Designing a minibinder against thioredoxin

How can a small helical protein hold on to a patch that is mostly nonpolar but has positive charge at its edges? That was the problem posed by this site on thioredoxin from Actinomycetota, where prolines, alanines and methionines lie between arginines. Every structure and outcome described here came from a model's prediction, and none from an experiment.

The target sequence: MDVKTEDFQRAVIERSHELPVVVDFWAAWCAPCRMLGPALEGEAAKREGLLELVKLDVDAEPEIAARYGIQSIPTVVAFRDGEPLTGFIGARPPRAVGEFFDEHVVEQARGVGPAAAVDSDATVMEVSL

The starting design, a 63-residue minibinder: PEELYEFYKEKFNEFENKPEYEILREYLIEEYEDLLEEHGEDEDNEDVQKFKELLEEVEKKLQ

Structure prediction before any mutation:
């Protein structure tokens, strides 16, 4: 789903209180973004009901990109309870995306694992936007 | 796998610089490894061979 500035509050911020919302910051001129998009869509479809994936075109919606300090694309940010939870920069192949979703998005949003479990996966860092 | 191969082949023809080819390489390695596992490590499998060959072409662009 493509999100516009006018819908961001409802579709991402408010929605993220119910389940994690993963935002794909992309642009049409970005060839790696076009590789990542299908990988994100495929892995999110496998996890229907556990997270939502939305896409934000940084050329069409520069105000949101600026708000979160997006300086390079593709950038992926998962939101929970109205705040950035975690993310990554750069394109990742499908299996790596799925591992990120399971370990850092779904697991943390459920509150099942302790916060210390995040330290055991030092390969994925919270995005500084 | 035929649709995925055509997608990666299209990207190979579209890409122009080493950072782009590095990303494509990562995607191809993952798919090649998955296909090998799916086909019991049969390197003679047609799909495994097609992805291996494209991966080799990408690696030439990175040299």
């Amino acid at each position: 789903m493509d999100v516009k500035t006018e819908d961001f509050q409802r579709a991402v911020i408010e929605r993220s209180h119910e389940l994690p919302v993963v935002v794909d910051f992309w642009a049409a001129w970005c060839a790696p973004c076009r590789m990542l998009g299908p990988a994100l869509e495929g892995e999110a479809a496998k996890r229907e009901g556990l997270l939502e994936l939305v896409k934000l075109d940084v050329d069409a919606e520069p105000e949101i990109a600026a708000r979160y300090g997006i300086q390079s694309i593709p950038t992926v940010v998962a939101f929970r309870d109205g705040e950035p939870l975690t993310g990554f920069i750069g394109a990742r192949p499908p299996r790596a995306v799925g591992e990120f979703f399971d370990e850092h998005v779904v697991e943390q949003a459920r509150g099942v694992g302790p916060a210390a479990a995040v330290d055991s996966d030092a390969t994925v860092m919270e995005v500084s936007l | 796998p035929e649709e995925l191969y055509e997608f990666y082949k299209e990207k190979f023809n579209e890409f122009e610089n080493k950072p782009e080819y590095e990303i494509l390489r990562e995607y191809l390695i993952e798919e090649y490894e998955d296909l090998l596992e799916e086909h019991g490590e049969d390197e003679d499998n047609e799909d495994v061979q097609k992805f291996k060959e494209l991966l080799e072409e990408v690696e030439k662009k990175l040299q």

At the start, the binder's first helix laid Phe7, Tyr8 and Lys11 against the target's Met35, while its Glu14 paired with the target's Arg34. From the second helix, Tyr27 reached between the target's Met35 and the stretch from Ala91 to Pro94, and Glu30, Glu33 and Asp34 gathered around the target's Arg95. Each variant was made from the best design so far and compared with it.

1. Glu30Asp and Glu31Gly, both in the second helix, together gave a better predicted binder and were carried forward. The shorter Asp30 gave up the target's Pro94 but still rested on Pro93 and Arg95 and kept the hydrogen bond to the Arg95 backbone. Position 31 made no lasting contact either way. The binder's salt bridge from Asp34 to Arg95 gave way to one from Glu37, and this variant alone could not credit either change.

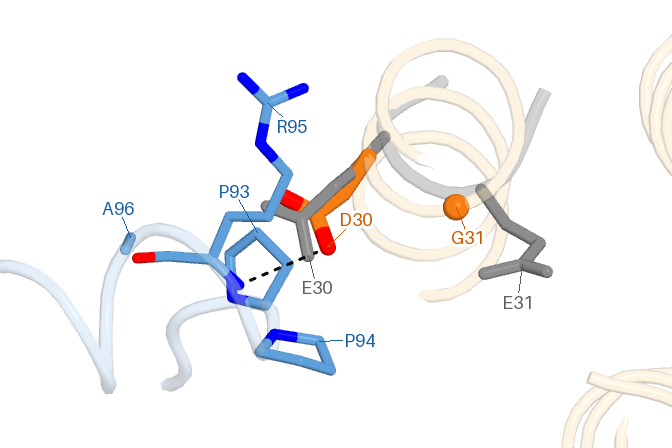
Glu30Asp and Glu31Gly near target Pro93 to Ala96, with old side chains in gray, new ones in orange and target residues in blue. Only one of the repeated predictions is pictured each time, with dashes for its possible hydrogen bonds; the text follows the consensus of the predictions, so the two can differ.

2. Glu20Asp, early in the second helix, was predicted to be deleterious. Glutamate had leaned on the target's Ala31, whereas aspartate only grazed Ala31 and Pro32. The charge was unchanged, so the lost reach probably mattered.

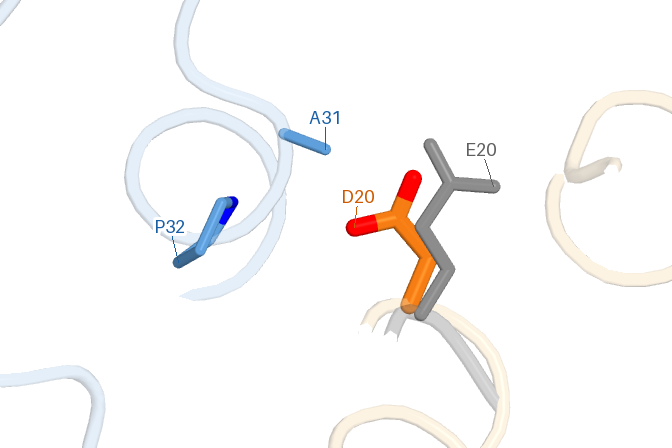
Glu20Asp beside target Ala31 and Pro32.

3. Asp30Leu with Glu33Asp made a far poorer predicted binder. Both original side chains had engaged the target's Arg95, and the variant could not be placed reliably. Removing one carboxylate and shortening the other may have loosened that hold, though their effects could not be separated.

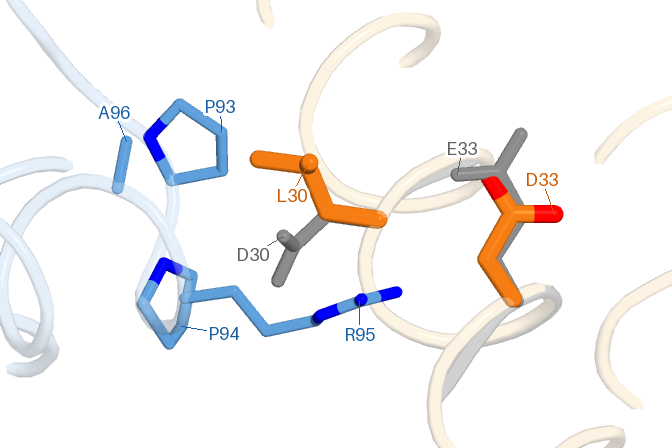
Asp30Leu and Glu33Asp, overlaid on the earlier design's pose, near target Pro93 to Ala96.

4. Phe7Gln with Asp30Gln was far inferior by the score. Phe7 had covered the target's Met35 and Pro38, and Asp30 had sat against Pro93 and Arg95. No dependable arrangement emerged with the glutamines. Losing either the nonpolar ring or the negative charge could have been responsible.

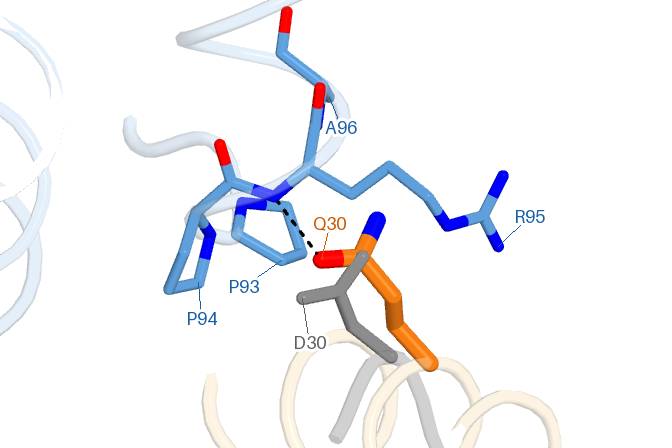
Asp30Gln near target Pro93 to Ala96.

5. Asp34Thr, farther along the second helix, was predicted to be beneficial and joined the best design so far. Aspartate had lain against the target's Arg95, which threonine hardly reached. Meanwhile the binder's Asp30 gained a salt bridge to Arg95, and its Phe15 regained contact with the target's Ala31. Thinning a crowded group of acids may have let Asp30 pair with the arginine.

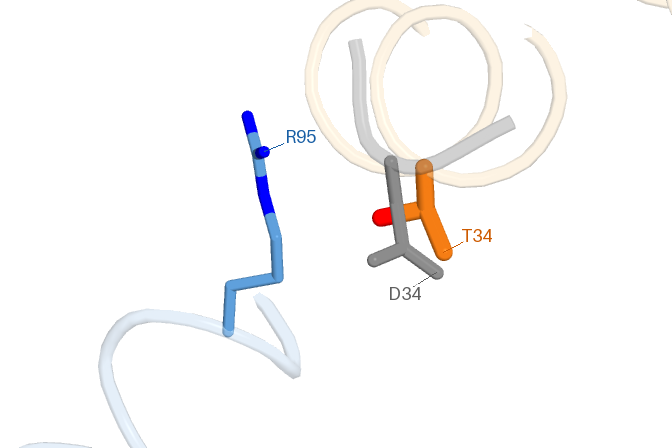
Asp34Thr beside target Arg95.

6. Tyr8Met with Glu26Met proved a much poorer predicted binder. Tyr8 had contacted the target's Met35, and Glu26, in the second helix, its Pro93. Flexible, nonpolar methionines might seem suited to such partners, but the model found no convincing pose, and neither change could be singled out.

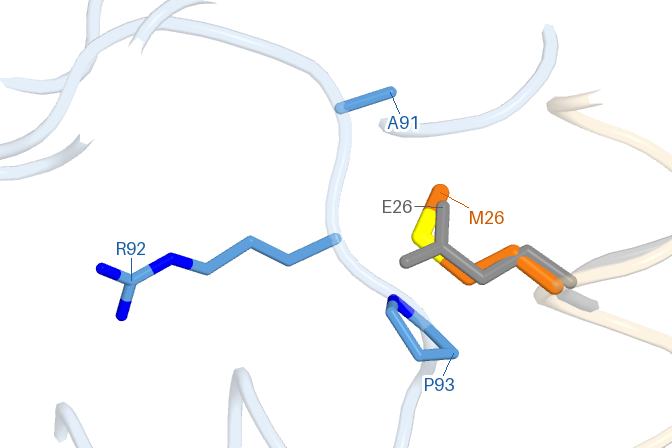
Glu26Met near target Ala91, Arg92 and Pro93.

7. Asp30Glu, which restored the original residue, was inferior by the score. Glutamate added contact with the target's Pro94 and a hydrogen bond to its Ala96 backbone, yet the salt bridges to Arg95 from binder positions 30 and 33 both disappeared. The shorter acid apparently placed its charge better, which suggested that it had also helped in the first variant.

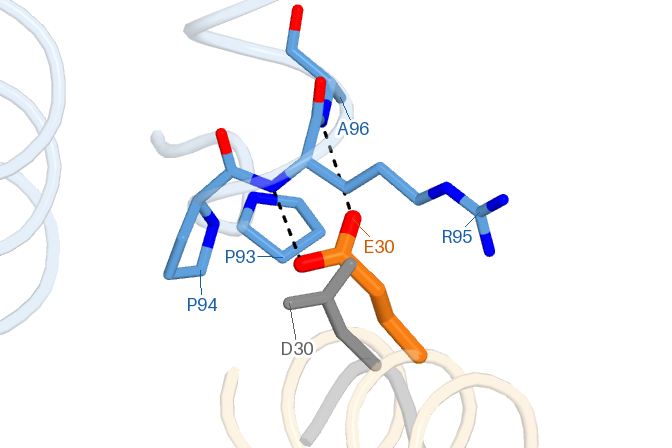
Asp30Glu near target Pro93 to Ala96.

8. Glu26Val yielded a better predicted binder and was kept. Valine held the contact with the target's Pro93 and added Met125, near the target's C-terminus. The binder's Glu22 and Ile23 also picked up Val124, and Ile23 reached Met125, although Phe15 left Ala31. A compact nonpolar side chain seemed to let this end of the target settle against the second helix.

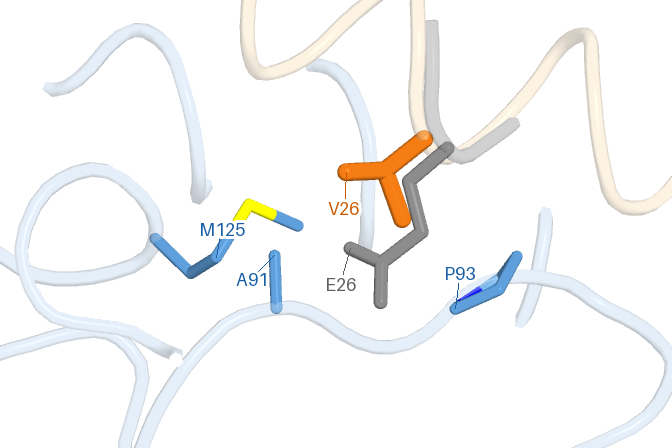
Glu26Val among target Ala91, Pro93 and Met125.

9. Leu24Arg, in the second helix, was predicted to be strongly deleterious. Leucine had only brushed the target's Met35, yet with arginine the complex had no trustworthy pose. So light a contact hardly explained this; perhaps leucine supported the binder's own fold, or a charge was unwelcome near the methionine.

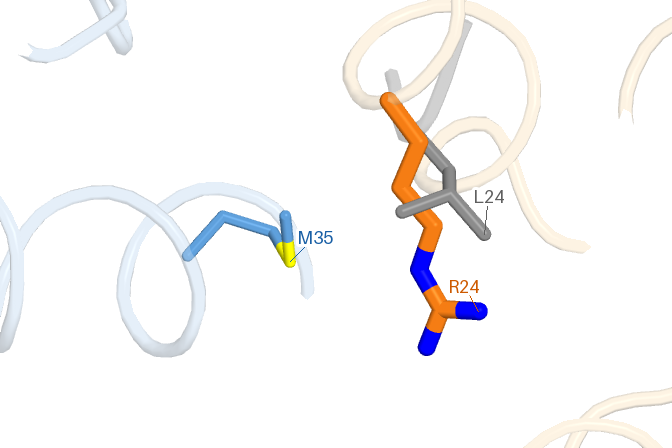
Leu24Arg, overlaid on the earlier design's pose, beside target Met35.

10. By the score, Glu22Asp with Glu33Tyr was far inferior. The shortened Asp22 scarcely met the target's Val124, and the binder's Ile23 lost that contact too. Tyr33 only skimmed the target's Arg95, where glutamate had formed a salt bridge. Both ends of the second helix lost contacts, so the cause remained ambiguous.

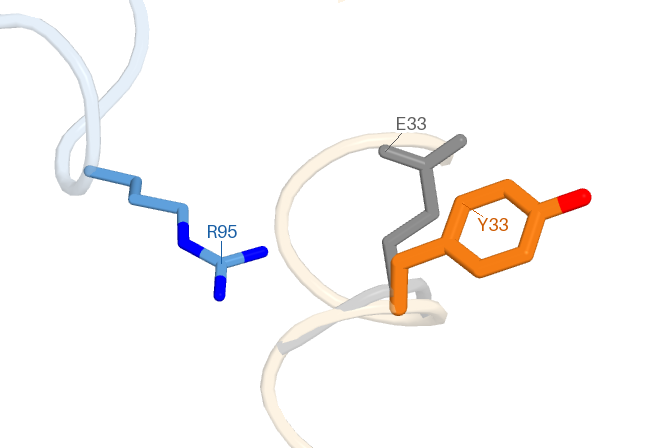
Glu33Tyr beside target Arg95.

11. Tyr27His produced a far poorer predicted binder. Tyrosine had nestled against the target's Met35 and Ala91 through Pro94, with hydrogen bonds to the backbones of Leu36 and Arg92. The histidine variant could not be positioned with confidence, possibly because a smaller, more polar ring filled this largely nonpolar space badly.

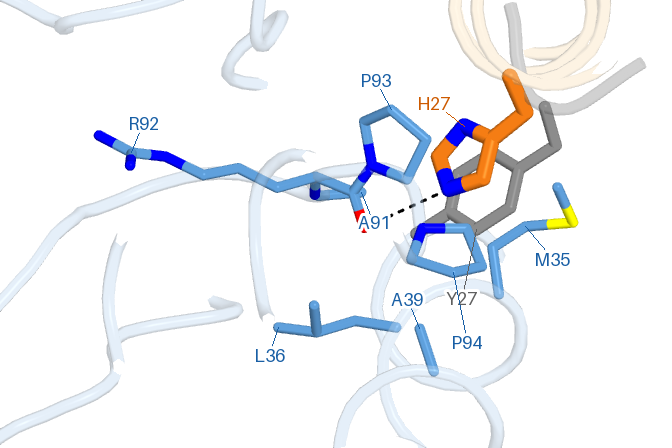
Tyr27His among target Met35, Leu36, Ala39 and Ala91 to Pro94.

12. Tyr8Phe, in the first helix, was predicted to be severely deleterious. Removing just a hydroxyl left no reliable pose. Tyrosine's only steady contact had been packing on the target's Met35, which phenylalanine should also manage, so the contacts did not explain the result. It did hint that losing Tyr8 could have accounted for the sixth variant's outcome.

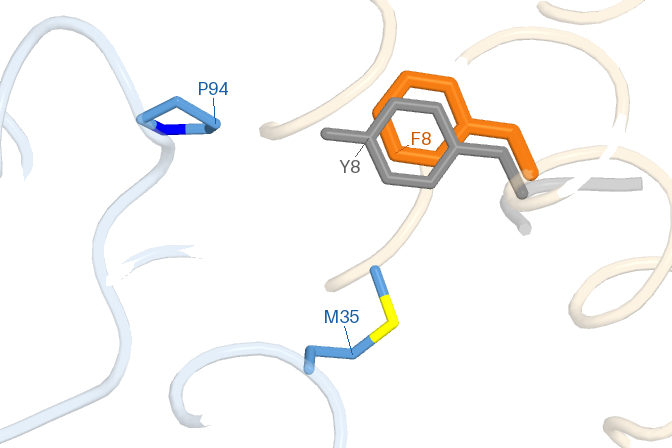
Tyr8Phe near target Met35 and Pro94.

13. With Tyr27Ile, the design was far inferior by the score. The model gave no firm placement to replace tyrosine's fit between the target's Met35 and Ala91 through Pro94. Isoleucine is nonpolar but short and branched, so the space probably needed a broad ring as well as hydrophobicity.

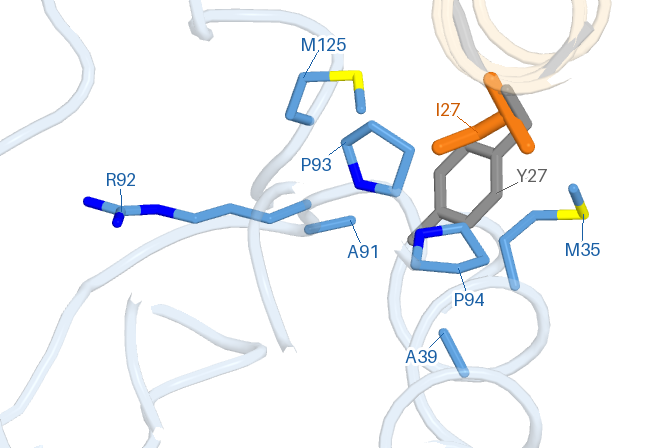
Tyr27Ile, overlaid on the earlier design's pose, among target Met35, Ala39, Ala91 to Pro94 and Met125.

14. Glu37Tyr, late in the second helix, was predicted to be neutral and was not adopted. Glutamate's salt bridge to the target's Arg95 vanished, and tyrosine found no steady partner. That outlying bridge was presumably dispensable while the binder's Asp30 and Glu33 served the same arginine.

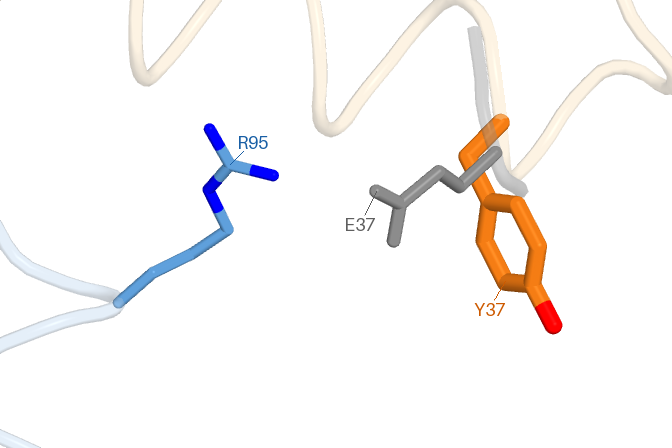
Glu37Tyr near target Arg95.

15. Val26Lys was a much poorer predicted binder. Where valine had fitted against the target's Pro93 and Met125, lysine made only glancing contact with Pro93 and Asp121. The binder's Glu22 and Ile23 lost Val124, and Ile23 traded Met125 for Thr123. A long, charged side chain appeared to break up the nonpolar cluster.

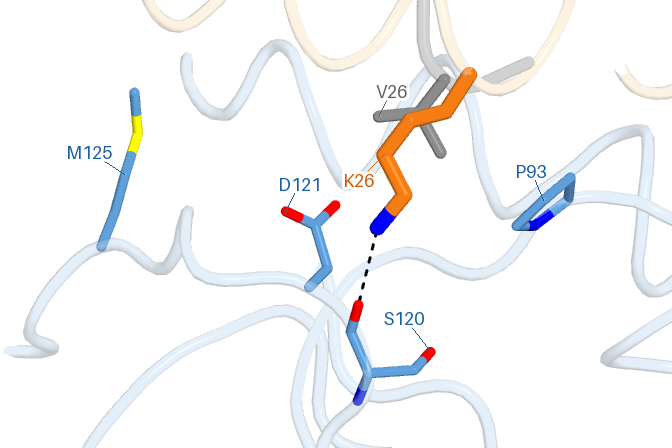
Val26Lys near target Pro93, Ser120, Asp121 and Met125.

16. Tyr27Phe came out about level by the score, and tyrosine stayed. Phenylalanine preserved the packing on the target's Met35 and Ala91 through Pro94 while dropping the backbone hydrogen bonds. Set beside histidine and isoleucine, this suggested that the large nonpolar ring mattered more than the hydroxyl.

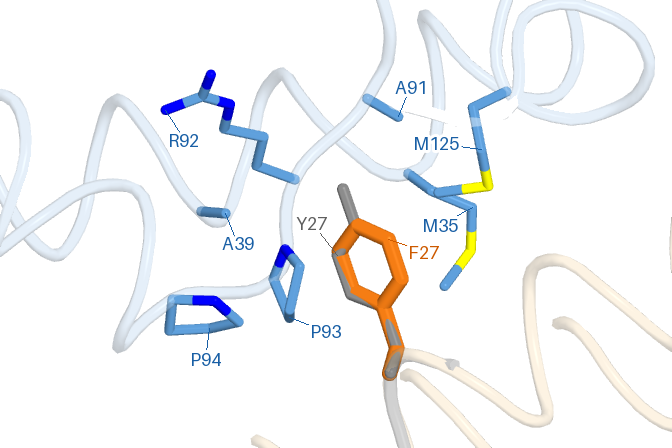
Tyr27Phe among target Met35, Ala39, Ala91 to Pro94 and Met125.

17. Lys9Arg, in the first helix, was predicted to be neutral and was left out. Neither side chain had a lasting contact with the target, so exchanging one positive residue for another probably altered little.

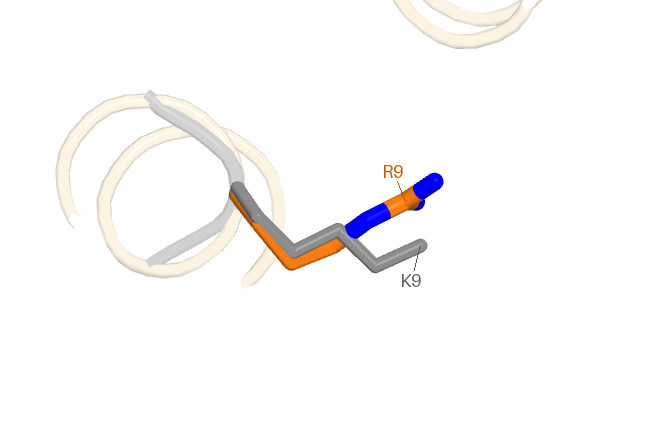
Lys9Arg, with no target residue close enough to be drawn.

The best design overall was the eighth variant, carrying Glu26Val, Glu30Asp, Glu31Gly and Asp34Thr. It was a far better predicted binder than the starting design, and its interface was modelled with confidence.

The final sequence: PEELYEFYKEKFNEFENKPEYEILRVYLIDGYETLLEEHGEDEDNEDVQKFKELLEEVEKKLQ

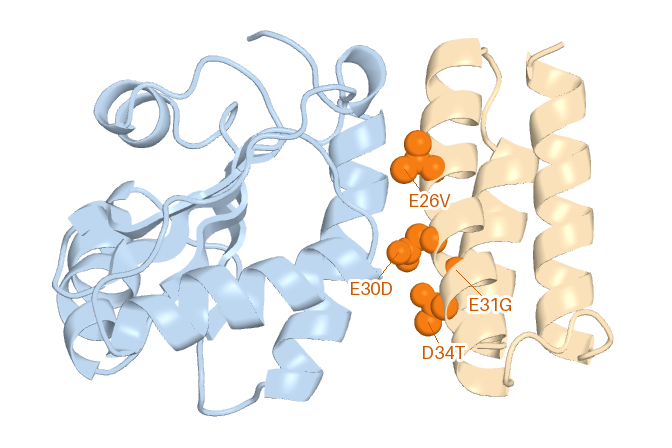
The final complex, with the target in pale blue, the binder in pale orange and the side chains that differ from the start as orange spheres.

So what did this target want? The predictions favored a large aromatic ring, tyrosine or phenylalanine, at binder position 27, between the target's Met35 and Ala91 through Pro94. They favored compact valine at 26, working with Ile23 against the target's Pro93, Val124 and Met125. Facing the target's Arg95, they preferred aspartate at 30 and threonine over another acid at 34, while the salt bridge from 37 was optional. They also favored keeping Tyr8, Glu20 and Leu24. The binder's Phe7, Glu22 and Glu33 made contacts that looked worth preserving, though each was changed only alongside another residue.

The predictions argued against histidine or isoleucine at 27, positive charges at 24 or 26, a longer acid at 30, a shorter one at 20, and even the loss of a hydroxyl at 8. In all, they favored a closely fitted nonpolar center with well-placed negative charge beside the target's Arg95.